# Side-chain edits to a nanobody against a fig TF-B3 protein

The site on this TF-B3 domain-containing protein from Ficus carica posed a mixed chemical problem: a binder had to accommodate aromatic side chains, polar helical groups and charged residues on one surface. Structures and changes in binding were all computed, not measured.

Target sequence: MASQQFEKHLTPNDITRKFSVPTAWLDAMPEFGEGRHEVILRVVDGVGFSWELTCVVRNKGVYKKPVLQSAQWLSFVNAKSLVAGDKIVFYREVNAFRGSQYRFRAQKLDAYGNWTDV

Starting nanobody: QVQLVESGGGSVQAGGSLRLSCVASGDISSINIMGWFRQAPGKEREGVAALNLRNDYSYYADSVKGRFTVSLDNAKNTVYLQMNSLKPEDTALYYCAAYLMLTSSSGYGEYRAYWGQGTQVTVSA

Backbone model:
């Protein structure tokens, strides 16, 4: 388990348009390169599938509005049949032998009140 | 209970093709997603291809996109994995999986995964 986990419950806008990335999640991401407004993340979901997700950041002075590129995100939504209220758990794992690996887990609430990876 | 039986594995030269089959039986009416996973010795099991049966959306690991195709034959309750342009890196034990929403006593669904026993795919250089 990574040392810091982030989570977000999906809103209707998240599942129909763009995933608004909480700004705190940027702390776990690679730093943006010089002059770049995006970073490409290769992530693994909770059931073992890999995805490419691009985080795009618009700079307005000191204000940032990070989002995931909508085509990539909406493909993930369709693959998992995600709806508002479902949860995303995001974190970086560091392993001395394999380096960093990003986890981007979609979860649905089951009948027992437990979050289950999909 | 759901039973999954894979077939179609074997040995092939690099660049070759194989087609895996997974026949589902039992209480299959609640299956939401069927897919293929693989595990090579010393590696974690990874997702390969899956089909969301609710919306017919198929998705793939980046390493197999454009080479592998997942499909369903509803009449036979069979999911297929067509593997083209095979590489030695595709060598692994391939598992079929089904993800189900099961009705609980509370009336809420319970996600559950069922797994086949696996079929070996070996790709020679």
């Amino acid at each position: 388990m990574a040392s810091q986990q982030f989570e977000k419950h999906l809103t209707p806008n998240d599942i129909t348009r763009k995933f608004s990335v909480p700004t705190a999640w940027l702390d776990a991401m690679p730093e943006f390169g010089e002059g770049r407004h995006e970073v490409i993340l290769r992530v693994v979901d909770g059931v073992g599938f890999s995805w490419e997700l691009t985080c795009v950041v618009r700079n307005k002075g000191v204000y940032k509005k990070p989002v995931l590129q909508s085509a990539q995100w909406l493909s993930f939504v369709n693959a998992k049949s995600l709806v508002a209220g479902d949860k995303i758990v995001f974190y970086r794992e560091v392993n001395a032998f394999r380096g960093s690996q990003y986890r981007f887990r979609a979860q649905k609430l089951d009948a027992y009140g437990n979050w289950t990876d999909v | 209970q759901v039973q999954l039986v894979e077939s179609g594995g074997g040995s092939v030269q690099a660049g070759g093709s194989l087609r895996l089959s997974c026949v589902a039986s039992g209480d299959i009416s609640s299956i939401n997603i069927m897919g293929w996973f693989r595990q090579a010795p010393g590696k974690e099991r990874e997702g390969v291809a899956a089909l969301n049966l609710r919306n017919d959306y198929s998705y793939y690991a980046d390493s197999v996109k454009g080479r592998f195709t997942v499909s369903l034959d509803n009449a036979k309750n069979t999911v297929y994995l067509q593997m083209n342009s095979l590489k030695p890196e595709d060598t692994a034990l391939y598992y079929c999986a089904a993800y189900l929403m099961l009705t609980s006593s509370s009336g809420y669904g319970e996600y559950r995964a069922y797994w086949g026993q696996g079929t070996q795919v070996t790709v020679s250089a």

Numbering is sequential along each chain, not by an antibody scheme. Initially, the binder's CDR2 loop met a target helix and strand, its CDR3 loop reached target Lys108 and Val118, and its framework supplied salt bridges and packing. Each variant was built on, and compared with, the best design so far, called the baseline.

## 1. Positions 55 and 57

Editing asparagine 55 to glutamate and tyrosine 57 to glycine was predicted to make binding much worse. No reliable pose emerged. In CDR2, Asn55 had hydrogen-bonded to the backbone of target Asn78, and Tyr57 had rested against target Ser75 and Ala79. Losing the amide donor, the ring or both could have been responsible.

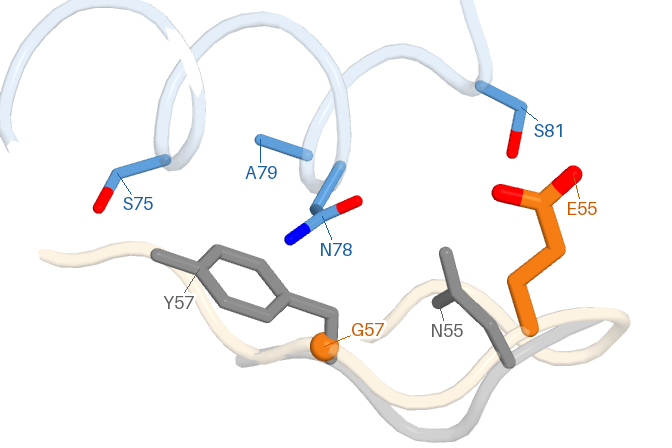
Asparagine 55 to glutamate and tyrosine 57 to glycine, overlaid on the baseline pose near target Ser75, Asn78 and Ala79, with old side chains gray, new ones orange and target residues blue. In every panel, a dashed line is a polar contact in that particular model; the text counts only contacts that most of the models share.

## 2. Positions 52 and 57

With asparagine 52 changed to serine and tyrosine 57 to arginine, predicted affinity fell sharply. The complex could not be modelled confidently. Asn52, also in CDR2, had hydrogen-bonded to target Ser81 and the backbone of target Asn78 and Ala79. Serine may have been too short for this, or arginine a poor replacement for the ring.

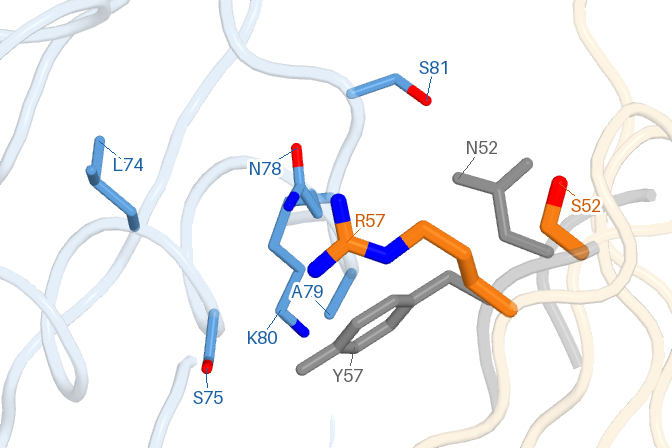
Asparagine 52 to serine and tyrosine 57 to arginine, overlaid on the baseline pose near target Ser75, Asn78, Ala79 and Ser81.

## 3. Positions 57 and 110

The variant combining tyrosine 57 to phenylalanine with glutamate 110 to leucine was expected to bind more tightly, and became the baseline. Phe57 kept the helix contacts and added target Asn78. In CDR3, Glu110 had lacked a stable partner, whereas Leu110 met target Ala111. Binder Arg112 also gained a hydrogen bond to target Tyr112. Added nonpolar packing plausibly helped, although neither edit was tested alone.

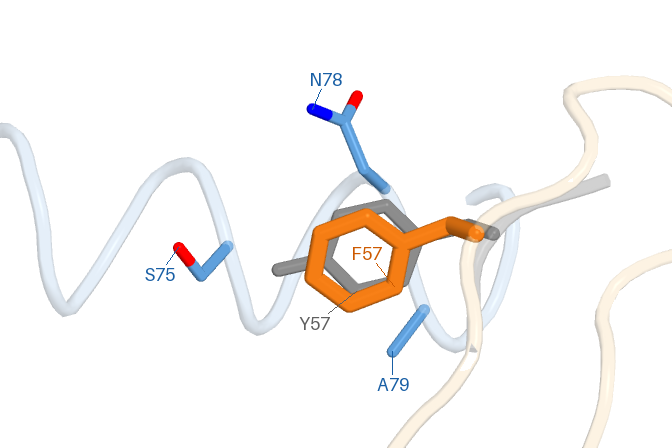
Tyrosine 57 to phenylalanine, beside target Ser75, Asn78 and Ala79.

## 4. Position 52

Asparagine 52 to isoleucine was predicted to leave the binder far less able to bind. No credible pose was found. Isoleucine's side chain cannot form hydrogen bonds, so the edit probably cost the polar links to target Asn78, Ala79 and Ser81.

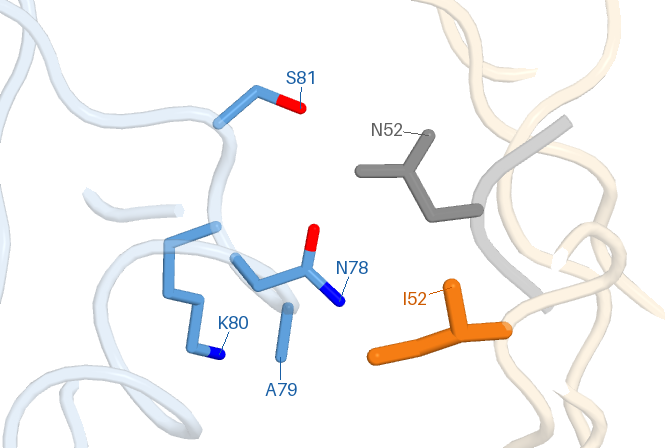
Asparagine 52 to isoleucine, beside target Asn78, Ala79, Lys80 and Ser81.

## 5. Position 57

Phenylalanine 57 to tryptophan severely impaired modelled binding. The binder's placement became uncertain. The larger indole may not have fitted where the phenyl ring had lain against target Ser75, Asn78 and Ala79.

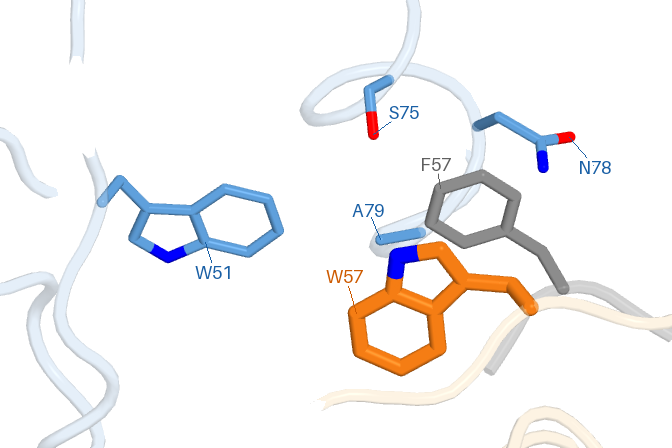
Phenylalanine 57 to tryptophan, beside target Trp51, Ser75, Asn78 and Ala79.

## 6. Positions 59 and 101

Tyrosine 59 to glutamate with methionine 101 to glutamate made predicted binding much weaker. No dependable pose remained. Tyr59 in CDR2 had covered target Phe49, Trp51 and Ala79, while Met101 in CDR3 had touched target Ser81 and Lys108. Replacing either packing surface with a carboxylate, which is costly to bury, could explain the loss.

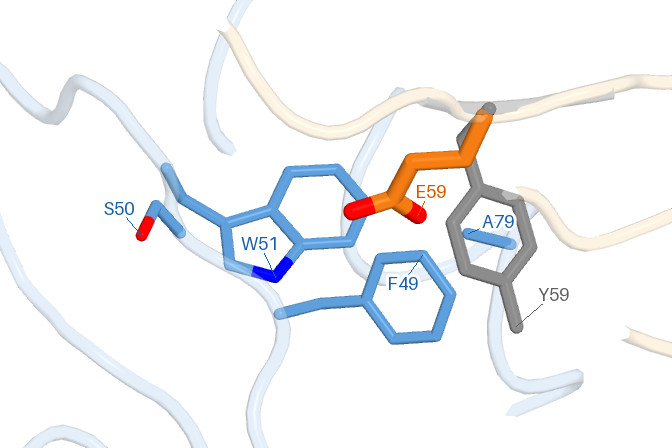
Tyrosine 59 to glutamate, overlaid on the baseline pose near target Phe49, Trp51 and Ala79.

## 7. Position 109

Given the edit glycine 109 to proline, the binder was predicted to bind better, and this variant became the baseline. Gly109 in CDR3 had only grazed target Leu109 and Asp110, whereas Pro109 formed a backbone hydrogen bond with target Ala111. Binder Leu110 now lay against target Tyr112, which lost its bond to binder Arg112. Proline restricts backbone motion and may have held the loop in a suitable shape.

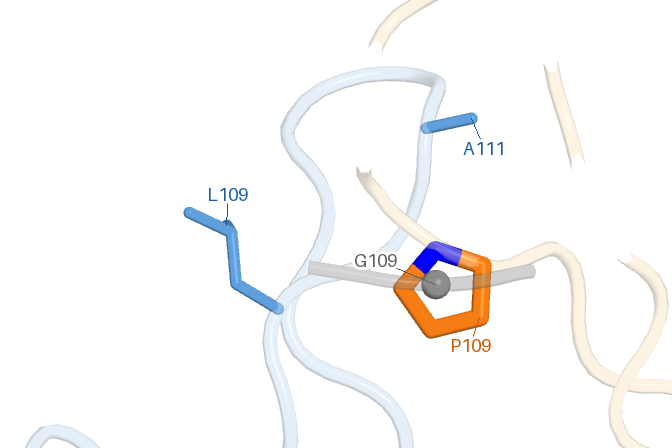
Glycine 109 to proline, beside target Leu109 and Ala111.

## 8. Position 110

With leucine 110 changed to phenylalanine, computed affinity fell. The side chain traded target Tyr112 for target Asp110 and Ala111. Binder Ile33 and Tyr111 gained contacts, but binder Tyr108 and Pro109 lost theirs with target Ala111, and binder Phe57 left target Asn78. The bulkier ring apparently disturbed the loop's fit.

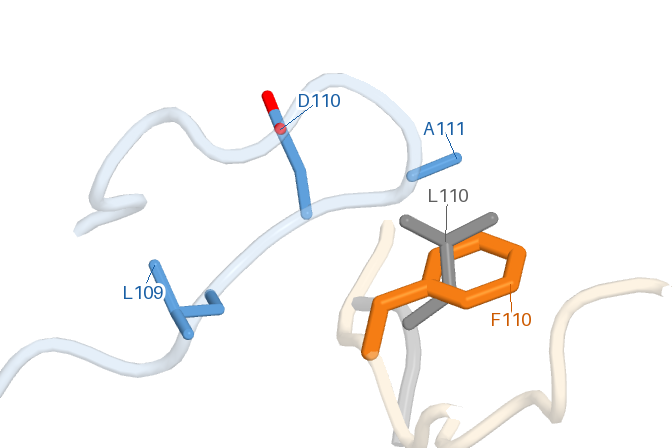
Leucine 110 to phenylalanine near target Leu109, Asp110 and Ala111, with the old binder overlaid on the new pose.

## 9. Positions 57 and 59

The variant with phenylalanine 57 to tyrosine and tyrosine 59 to asparagine was expected to bind more weakly. Tyr57 kept the helix packing and added a hydrogen bond to target Ser75. Asn59 retained target Trp51 and Ala79 but not Phe49, and binder Asn52 lost its bond to the target Ala79 backbone. These losses may have outweighed the new bond.

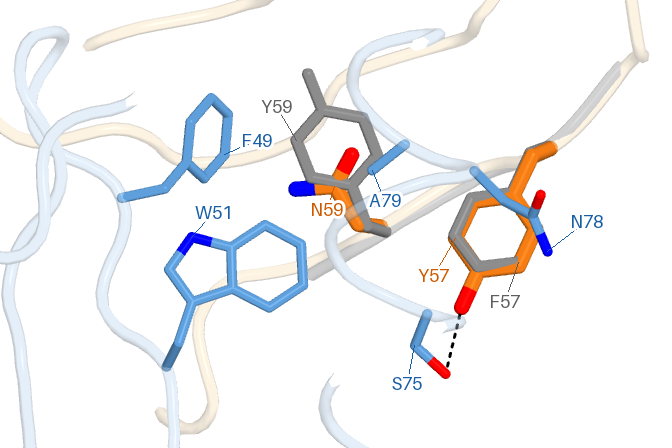
Phenylalanine 57 to tyrosine and tyrosine 59 to asparagine, beside target Phe49, Trp51, Ser75 and Ala79.

## 10. Positions 109 and 111

Proline 109 to glutamine with tyrosine 111 to methionine was predicted to leave the binder much less able to bind. Gln109 hydrogen-bonded to target Lys108 instead of Ala111. Tyr111 in CDR3 had spanned target Lys108, Asp110 and Thr116; Met111 lost Asp110 but made backbone bonds to target Leu109 and Ala111. The binder shifted, breaking framework links from Glu44 to target Arg103 and Gly47 to target Gly48, and parting its Phe57 from target Asn78. The local gains seemingly could not compensate.

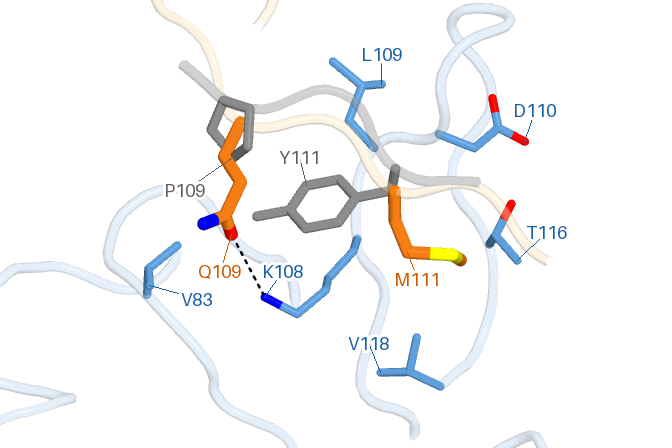
Proline 109 to glutamine and tyrosine 111 to methionine near target Lys108, Asp110 and Thr116, with the old binder overlaid on the new pose.

## 11. Positions 104 and 108

Serine 104 to tryptophan with tyrosine 108 to leucine impaired predicted binding. Both new CDR3 side chains packed against target Ala111, which Tyr108 had already contacted and Ser104 had merely brushed. The contacts did not explain the decline.

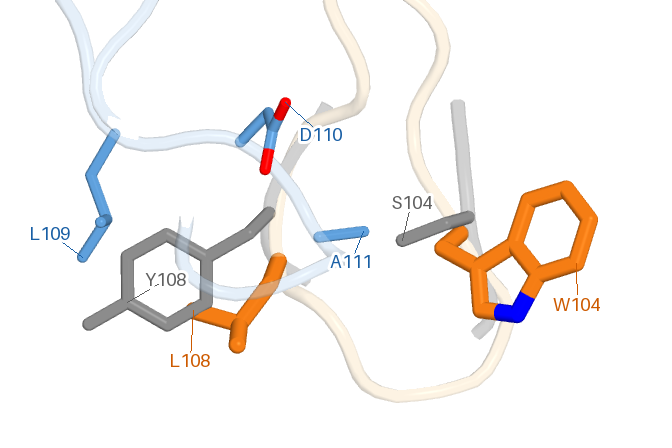
Serine 104 to tryptophan and tyrosine 108 to leucine, beside target Leu109, Asp110 and Ala111.

## 12. Position 57

Phenylalanine 57 to histidine made modelled binding far weaker. His57 kept target Ser75 and Ala79 but lost Asn78. Despite new contacts elsewhere, binder Glu44 lost its salt bridge, binder Gly47 switched from target Gly48 to Val47, and binder Tyr99 left target Val47. The smaller, more polar ring probably seated the binder less well.

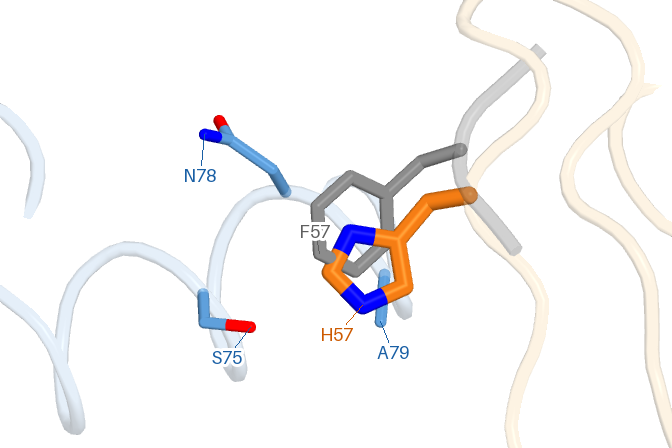
Phenylalanine 57 to histidine, beside target Ser75, Asn78 and Ala79.

## 13. Positions 50 and 57

With alanine 50 changed to lysine and phenylalanine 57 to alanine, the binder was predicted to bind far worse. No convincing pose resulted. Ala50 in CDR2 had sat against target Phe49, where a long, charged side chain might not fit. Ala57 also lacked the ring that had covered the target helix, so either edit could have contributed.

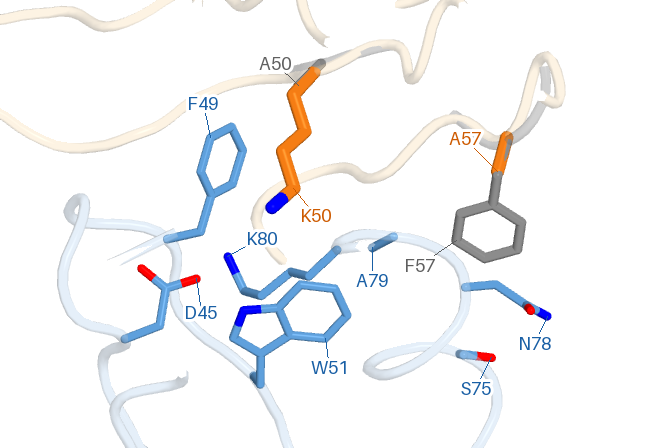
Alanine 50 to lysine and phenylalanine 57 to alanine, overlaid on the baseline pose near target Phe49, Ser75, Asn78 and Ala79.

## 14. Position 111

With tyrosine 111 changed to aspartate, predicted affinity dropped. Of the ring's former target partners, Lys108, Asp110 and Thr116, aspartate only skimmed the last. The pose moved, and binder Tyr108, Pro109 and Leu110 lost their contacts with target Ala111 and Tyr112. The ring had probably anchored this stretch of CDR3.

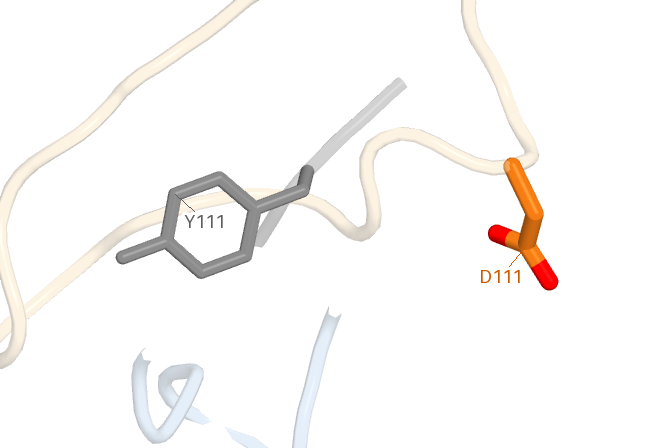
Tyrosine 111 to aspartate, with the old binder overlaid on the new pose and no target residue close enough to draw.

## 15. Positions 99 and 109

The variant carrying tyrosine 99 to asparagine and proline 109 to isoleucine was expected to bind far more weakly. Its pose could not be established. Tyr99 in CDR3 had leaned on target Val47, and Pro109 had bonded to the target Ala111 backbone. Reduced packing, a looser loop or both may have been the cause.

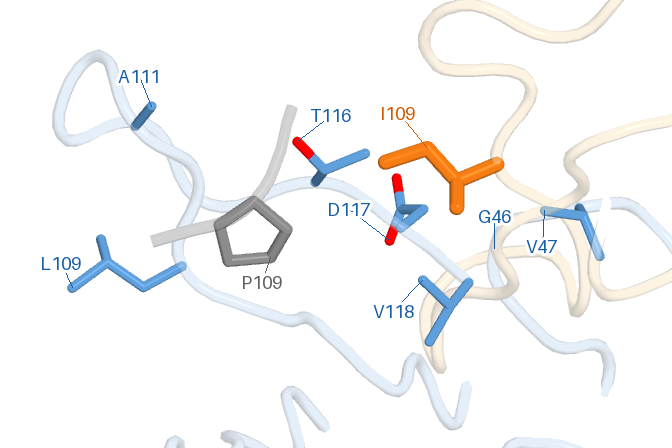
Proline 109 to isoleucine, overlaid on the baseline pose near target Leu109, Ala111 and Thr116.

## 16. Position 111

Tyrosine 111 to lysine was predicted to leave the binder far less able to bind. No trustworthy pose was obtained. Lysine offered no flat surface for target Lys108, Asp110 and Thr116. Since aspartate had also lowered predicted affinity, loss of the ring was a likelier common cause than the sign of the charge.

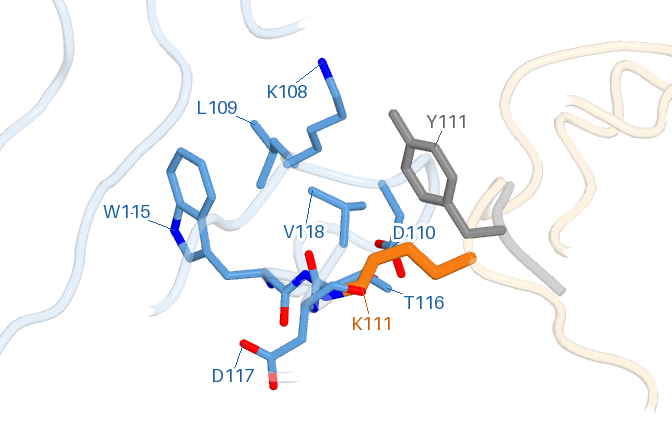
Tyrosine 111 to lysine, overlaid on the baseline pose near target Lys108, Asp110 and Thr116.

## What the predictions favored

The best design was variant 7, carrying tyrosine 57 to phenylalanine, glycine 109 to proline and glutamate 110 to leucine. It was predicted to bind far better than the starting nanobody, with moderate confidence in its interface.

Final nanobody: QVQLVESGGGSVQAGGSLRLSCVASGDISSINIMGWFRQAPGKEREGVAALNLRNDFSYYADSVKGRFTVSLDNAKNTVYLQMNSLKPEDTALYYCAAYLMLTSSSGYPLYRAYWGQGTQVTVSA

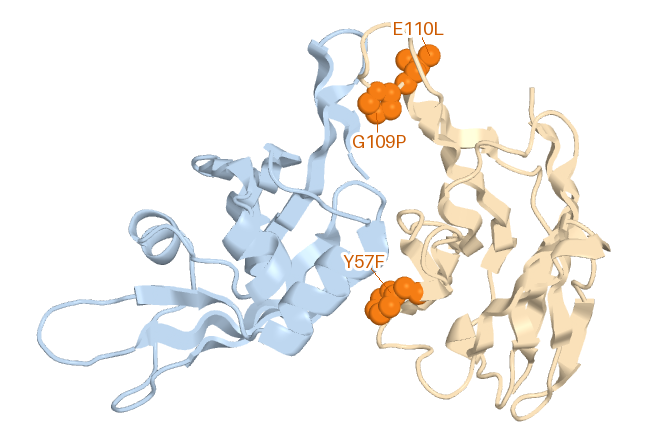
The final complex, with the target pale blue, the binder pale orange and side chains that differ from the start as orange spheres.

Against the target helix, the predictions favored a hydrogen-bonding asparagine at binder position 52 and a phenyl ring at 57. In CDR3 they favored rigid proline at 109 and aliphatic leucine at 110, facing target Ala111 and Tyr112, and tyrosine at 111 across target Lys108, Asp110 and Thr116.

Other binder residues appeared worth keeping, although none was edited alone: small Ala50 and aromatic Phe37 and Tyr59 on target Phe49, Asn55 at target Asn78, Tyr99 on target Val47, Tyr108 on target Ala111, and the framework links from Glu44 and Gly47.

The predictions argued against isoleucine at binder position 52, tryptophan or histidine at 57, phenylalanine at 110 and either charge at 111. New contacts did not ensure better predicted binding when established ones were lost.